Variants of a minibinder against a putative bacterial 3-methyladenine DNA glycosylase

The target is a putative 3-methyladenine DNA glycosylase from bacteria: MKLTYDFYNRHVVEVAKDLLGKKLVWGEFEGIITETEAYRGLDDAASHAALGMTSRSQIMFGPPGHVYVYLIYGMYHCLNIVTEESGQPSAVLIRGLKLSDVYLNGPGKICRHLNIDRTHNNLCLVNHDSMYLMEGITNPTYQETARVGIKKAVDKLWRFIITPEEMYHL

The starting binder: PQALTDNAKEGIEQMREDGVSQEAIDLYIEAHQNKDMEVLLEFLDKIEKENPEYGGIQYEVKTIREMYFQ

Here is the predicted structure of the unmutated complex.
Amino acid sequence: MKLTYDFYNRHVVEVAKDLLGKKLVWGEFEGIITETEAYRGLDDAASHAALGMTSRSQIMFGPPGHVYVYLIYGMYHCLNIVTEESGQPSAVLIRGLKLSDVYLNGPGKICRHLNIDRTHNNLCLVNHDSMYLMEGITNPTYQETARVGIKKAVDKLWRFIITPEEMYHL
Amino acid sequence: PQALTDNAKEGIEQMREDGVSQEAIDLYIEAHQNKDMEVLLEFLDKIEKENPEYGGIQYEVKTIREMYFQ
Repeated sequence: MKLTYDFYNRHVVEVAKDLLGKKLVWGEFEGIITETEAYRGLDDAASHAALGMTSRSQIMFGPPGHVYVYLIYGMYHCLNIVTEESGQPSAVLIRGLKLSDVYLNGPGKICRHLNIDRTHNNLCLVNHDSMYLMEGITNPTYQETARVGIKKAVDKLWRFIITPEEMYHL
Repeated sequence: PQALTDNAKEGIEQMREDGVSQEAIDLYIEAHQNKDMEVLLEFLDKIEKENPEYGGIQYEVKTIREMYFQ
């Protein structure tokens, strides 16, 4: 059962936590989301939208449930899911994905393995036939930590990761 | 030195459109062509100082090292 619009149309931190354990499907690939980070517009200095809307951050201001894919310095792509109502810039970065035979523990690794790039930017997870989220593991145990690789708003504990014990059973 | 990947070329074009200095772009090119992590760190430091709007772009040194330099 695909996750609906109402799942994504919530506060980004709530969505980031609830995404843990969900199954991401992309064509022939499927995996369990194991690590997320929340980014929220104007009250989060680490967000792409911290200084307002730009051509890059525009999609974060759009409808929830759309993917936001960006290429960081030409090095690797990052997959994000837009949250909250249009006009509220927020998104969840997917940082970990466990497939049946491999654990992808980094945002660039996820996009490289799944062949996700900027051509997939703005896909709607609610309506797309080949890319969507669905229920997986119910209420996995997770930890909250500071986000990785940021230099601003480092006091926000908006990184959520399934515990090693829970990960062992995946 | 390695040829620039399509992703690196796209990154250079985006940086030029965004007004990043040629000096920073030259460091980026050198780092990628030579797989030189120290030069890449110099590039990241320079761009964060010269283009603070780029400071909101998340990156991971660990991911870069794993994908390009180790």

Every structure and outcome here is a computed view of the interface, not a laboratory measurement.

In the first round, Tyr54→Asp probably leaves the binder holding the target far more tightly. The tyrosine, in a binder loop, rests against target Tyr73, whereas the aspartate forms a salt bridge with target Lys151. The pose also shifts, and binder Asn7 and Gln14 gain hydrogen bonds to target Arg118 and the Tyr73 backbone, respectively, so the benefit may extend beyond the charge pair. This variant becomes the incumbent.

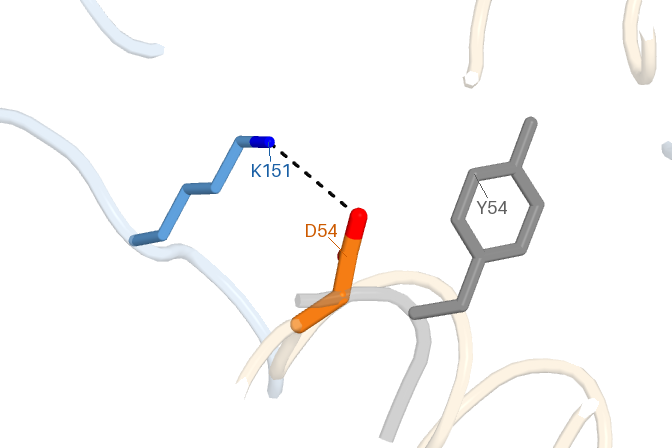
Tyr54→Asp beside target Lys151, with the old binder laid onto the new pose, the old side chain gray, the new one orange and the target residue blue. Throughout, dashed lines are the polar contacts of just the one model drawn; the discussion ignores those that don't recur across predictions.

The Ile64→Met variant, in helix 4, shows essentially unchanged predicted binding. Methionine keeps the isoleucine's contacts with target Met75 and Tyr76 and also reaches Tyr73. Either hydrophobic side chain seems to serve, and the incumbent stays.

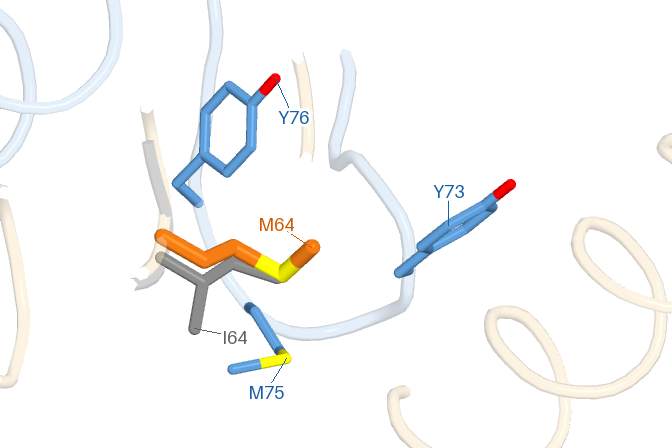
Ile64→Met with target Tyr73, Met75 and Tyr76.

Ile64→Glu likely makes a far looser binder than the incumbent. The variant cannot be placed reliably on the target, presumably because a carboxylate is a poor substitute for hydrocarbon against target Met75 and Tyr76.

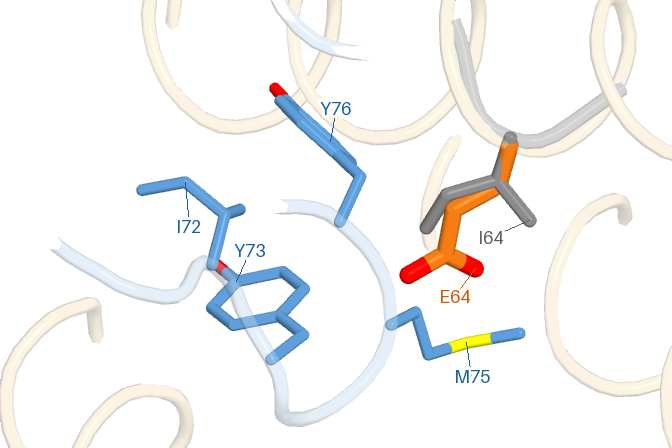
Ile64→Glu laid onto the incumbent's pose, with target Ile72, Tyr73, Met75 and Tyr76.

The Tyr28→Ile variant, in helix 2, probably binds much worse. The tyrosine hydrogen-bonds to the backbone of target Tyr73 and leans on Met75, while isoleucine, shorter and without a hydroxyl, only grazes Tyr73. In the shifted pose binder Gln14 also loses its bond to that backbone, and a new one from binder His32 apparently cannot compensate.

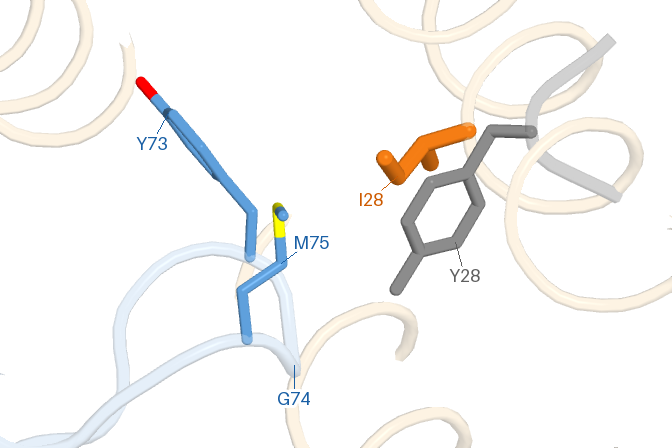
Tyr28→Ile with target Tyr73, Gly74 and Met75.

With Ile64→Thr, predicted affinity falls sharply. Threonine still touches target Met75 but loses Tyr76, and the binder moves, breaking its salt bridges to target Lys151 and Lys109. Keeping the β-branch seems insufficient when the side chain is smaller and more polar.

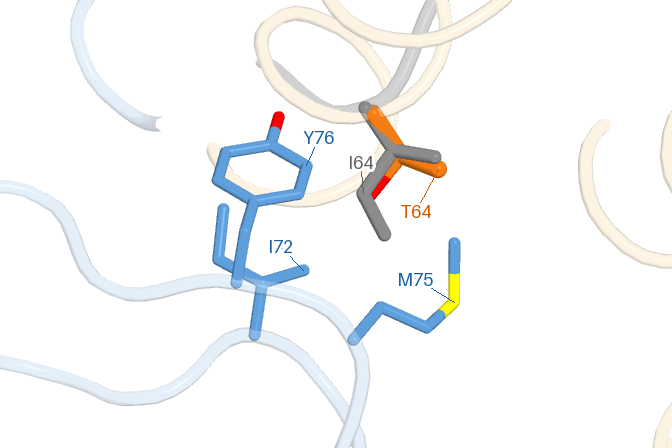
Ile64→Thr with target Ile72, Met75 and Tyr76, the old binder laid onto the new pose.

Glu10→Pro, in helix 1, probably leaves the binder less tightly bound. The glutamate's salt bridge to target Arg118 goes, proline finds no lasting partner, and in the altered pose binder Asn7 releases the same arginine. Proline may also distort the helix, since it has no backbone amide hydrogen.

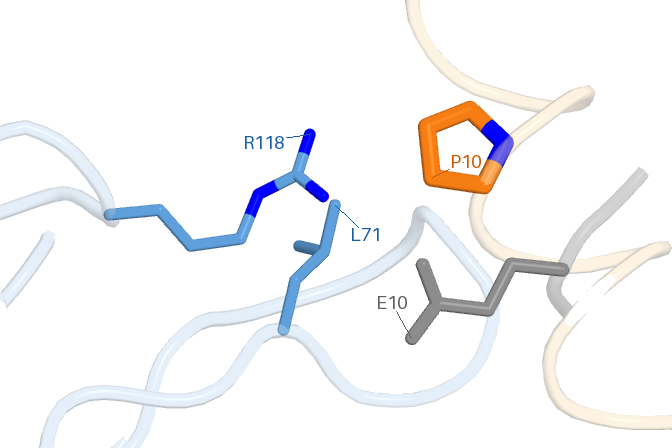
Glu10→Pro with target Leu71 and Arg118.

The Gly11→Leu variant shows much poorer predicted binding. This helix 1 glycine just brushes target Tyr73 and Gly74, and with leucine no dependable arrangement of the complex emerges. The helix likely passes too close to the target's loop to admit the side chain.

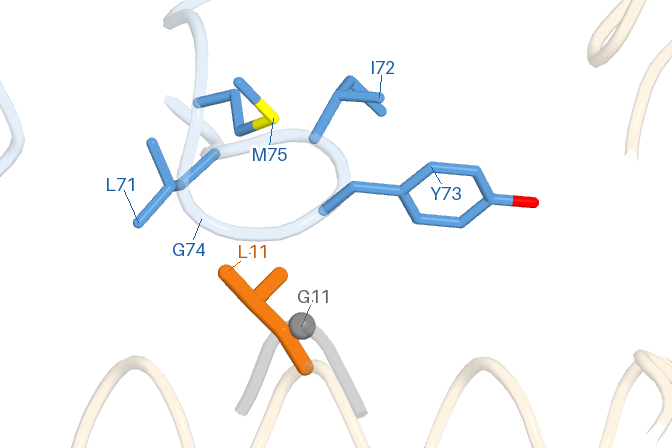
Gly11→Leu laid onto the incumbent's pose, with target Leu71 through Met75.

Gly11→Tyr likely makes the binder far looser than the incumbent. Its position on the target is again uncertain, so there are no new contacts to read, but an aromatic ring would be expected to crowd the same narrow space.

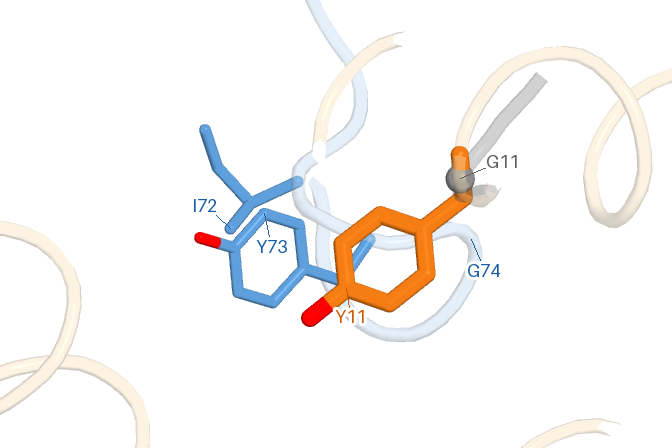
Gly11→Tyr laid onto the incumbent's pose, with target Ile72, Tyr73 and Gly74.

The Ile64→Asp variant probably binds worse. The binder shifts, and aspartate gives up target Met75 and Tyr76 for a salt bridge with Arg112, while binder Asp54 loses its bridge to target Lys151. The new pairing may explain why this costs less than glutamate or threonine, though it does not seem to replace hydrophobic packing.

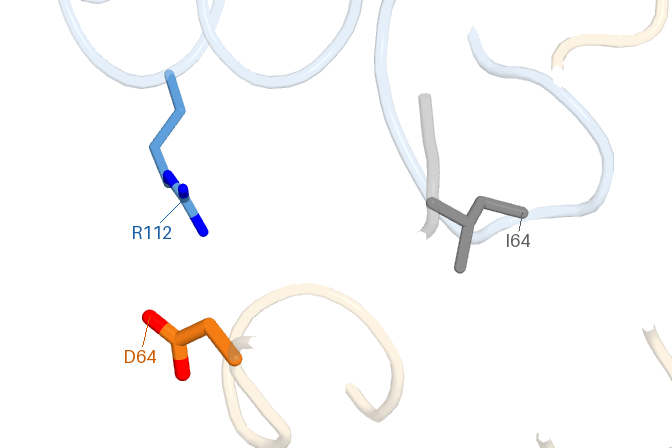
Ile64→Asp with target Arg112, the old binder laid onto the new pose.

With Val20→Gly, in a binder loop, modelled affinity drops. Valine makes only glancing contact with target Tyr73, and glycine makes none that persists. Binder Asp18 and Glu60 lose interactions with that tyrosine while binder Ile47 and Ile64 gain them, so the contacts offer no clear explanation.

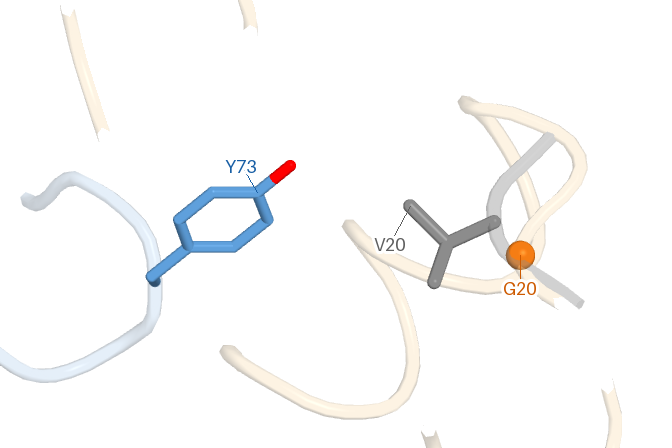
Val20→Gly with target Tyr73.

Met15→Leu, in helix 1, probably tightens binding. Both side chains lie against target Tyr73, and binder Glu60 moves its hydrogen bond from that residue to target Tyr76. The contacts hardly account for the gain, though the less flexible leucine may cost less to order against the ring. The mutation joins Asp54 in the incumbent.

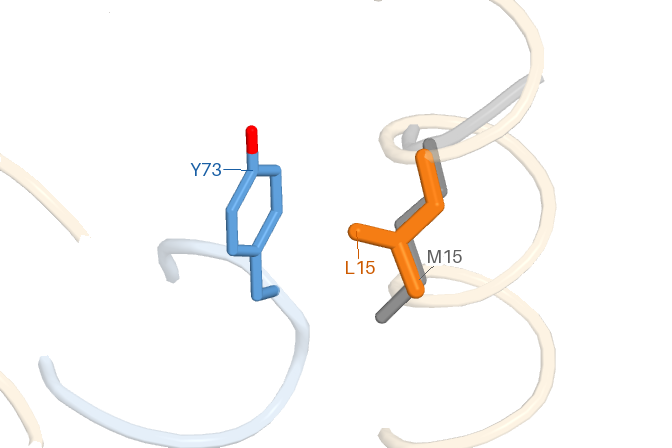
Met15→Leu with target Tyr73.

The Glu60→Phe variant, in helix 4, shows better predicted binding. Glutamate sits among target Ile72, Tyr73 and Tyr76, hydrogen-bonding to the last. Phenylalanine forgoes that bond but keeps all three neighbours and adds target Met75, which also gains a contact from binder His32 as binder Tyr68 withdraws. This largely nonpolar patch plausibly suits a ring better than a charge, and Phe60 is carried forward.

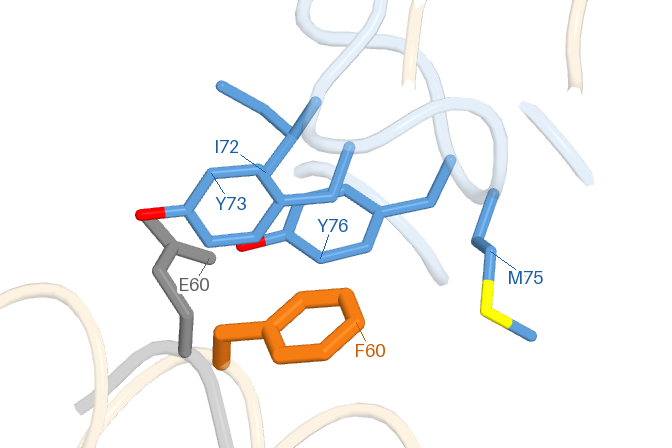
Glu60→Phe with target Ile72, Tyr73, Met75 and Tyr76.

Asn7→Asp, in helix 1, likely makes the binder neither tighter nor looser. Contact with target Leu71 remains, and the hydrogen bond to target Arg118 becomes a salt bridge. Binder Glu10 already pairs with that arginine, so a second charge may add little. The incumbent keeps Asn7.

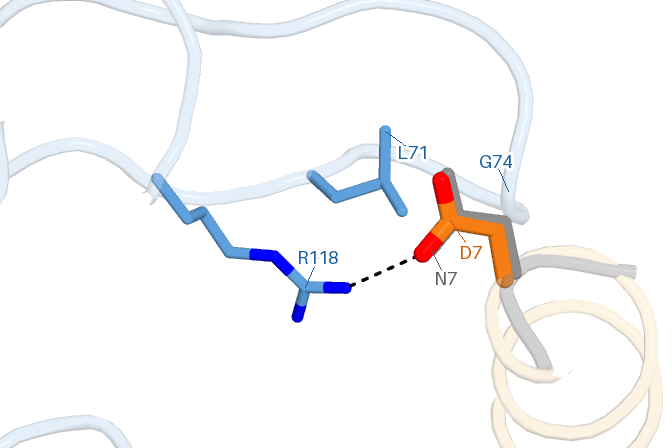
Asn7→Asp with target Leu71, Gly74 and Arg118.

The Tyr68→Glu variant, in helix 4, probably binds about as well as the incumbent. By now the tyrosine only skims target Met75 and Arg112, so there is little to lose. Glutamate bridges to Arg112, perhaps gaining no more than it gives up in hydration, and is not retained.

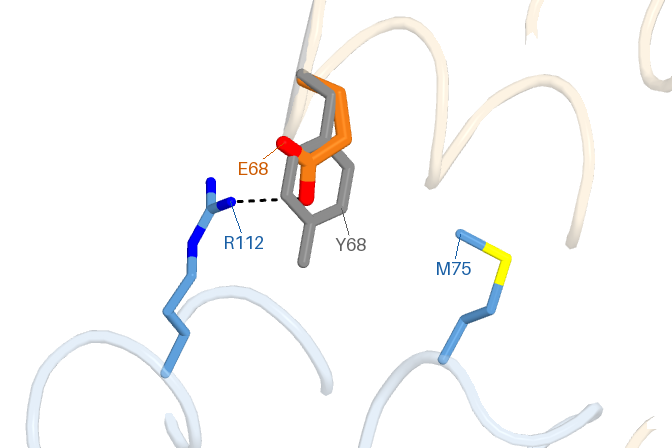
Tyr68→Glu with target Met75 and Arg112.

With Gly11→Thr, computed affinity is much lower. Threonine meets target Tyr73 and hydrogen-bonds to the Gly74 backbone, both of which glycine scarcely reaches. However, binder Tyr28 loses its hold on the target's Tyr73 backbone and Met75, and binder Asn7 leaves target Leu71. Even a modest side chain here appears to displace more valuable contacts.

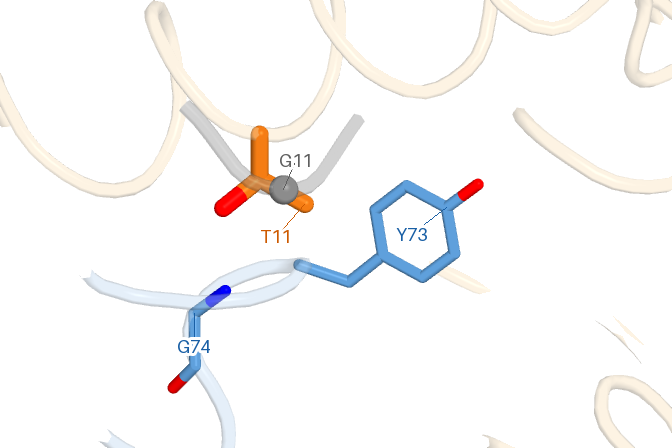
Gly11→Thr with target Tyr73 and Gly74.

Met67→Glu, in helix 4, probably leaves the binder far less tightly bound. Methionine lies across target Tyr76, Gly108 and Arg112, with a backbone hydrogen bond to the arginine. Glutamate instead contacts target Gly106, Gly108 and Lys109, bonding to the backbone of the latter two. These polar contacts seem a poor exchange for covering Tyr76 and Arg112.

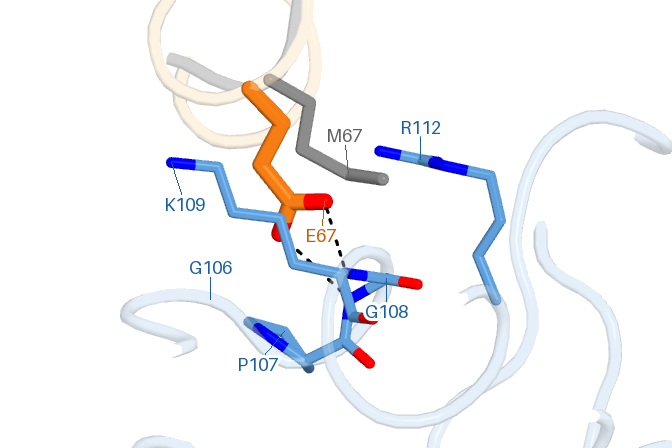
Met67→Glu with target Gly106 through Lys109 and Arg112, the old binder laid onto the new pose.

The best design overall is Met15→Leu/Tyr54→Asp/Glu60→Phe, with a confidently modelled interface and far better predicted binding than the start: PQALTDNAKEGIEQLREDGVSQEAIDLYIEAHQNKDMEVLLEFLDKIEKENPEDGGIQYFVKTIREMYFQ

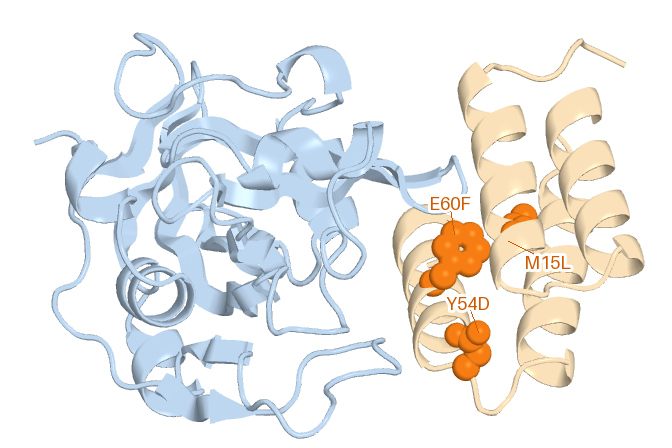
The whole final complex, with the target pale blue, the binder pale orange and the side chains that differ from the start as orange spheres.

The predictions favor a binder that encloses the target's stretch from Leu71 to Tyr76. On helix 4 they prefer sizeable nonpolar side chains: phenylalanine at 60, isoleucine or methionine at 64, and methionine at 67. Around target Tyr73 they favor binder Leu15 against the ring, Val20 nearby, Tyr28 and Gln14 bonding to the backbone, and Gly11 leaving room for a close approach. Acidic residues suit the flanks, where binder Asp54 meets target Lys151 and binder Glu10 meets target Arg118, although extra salt bridges from positions 7 and 68 bring no predicted gain. The changes they disfavor in the binder are added bulk at 11, proline at 10, glycine at 20, a short aliphatic residue at 28, polar or acidic residues at 64, and glutamate at 60 or 67, even where these offer a new hydrogen bond or salt bridge.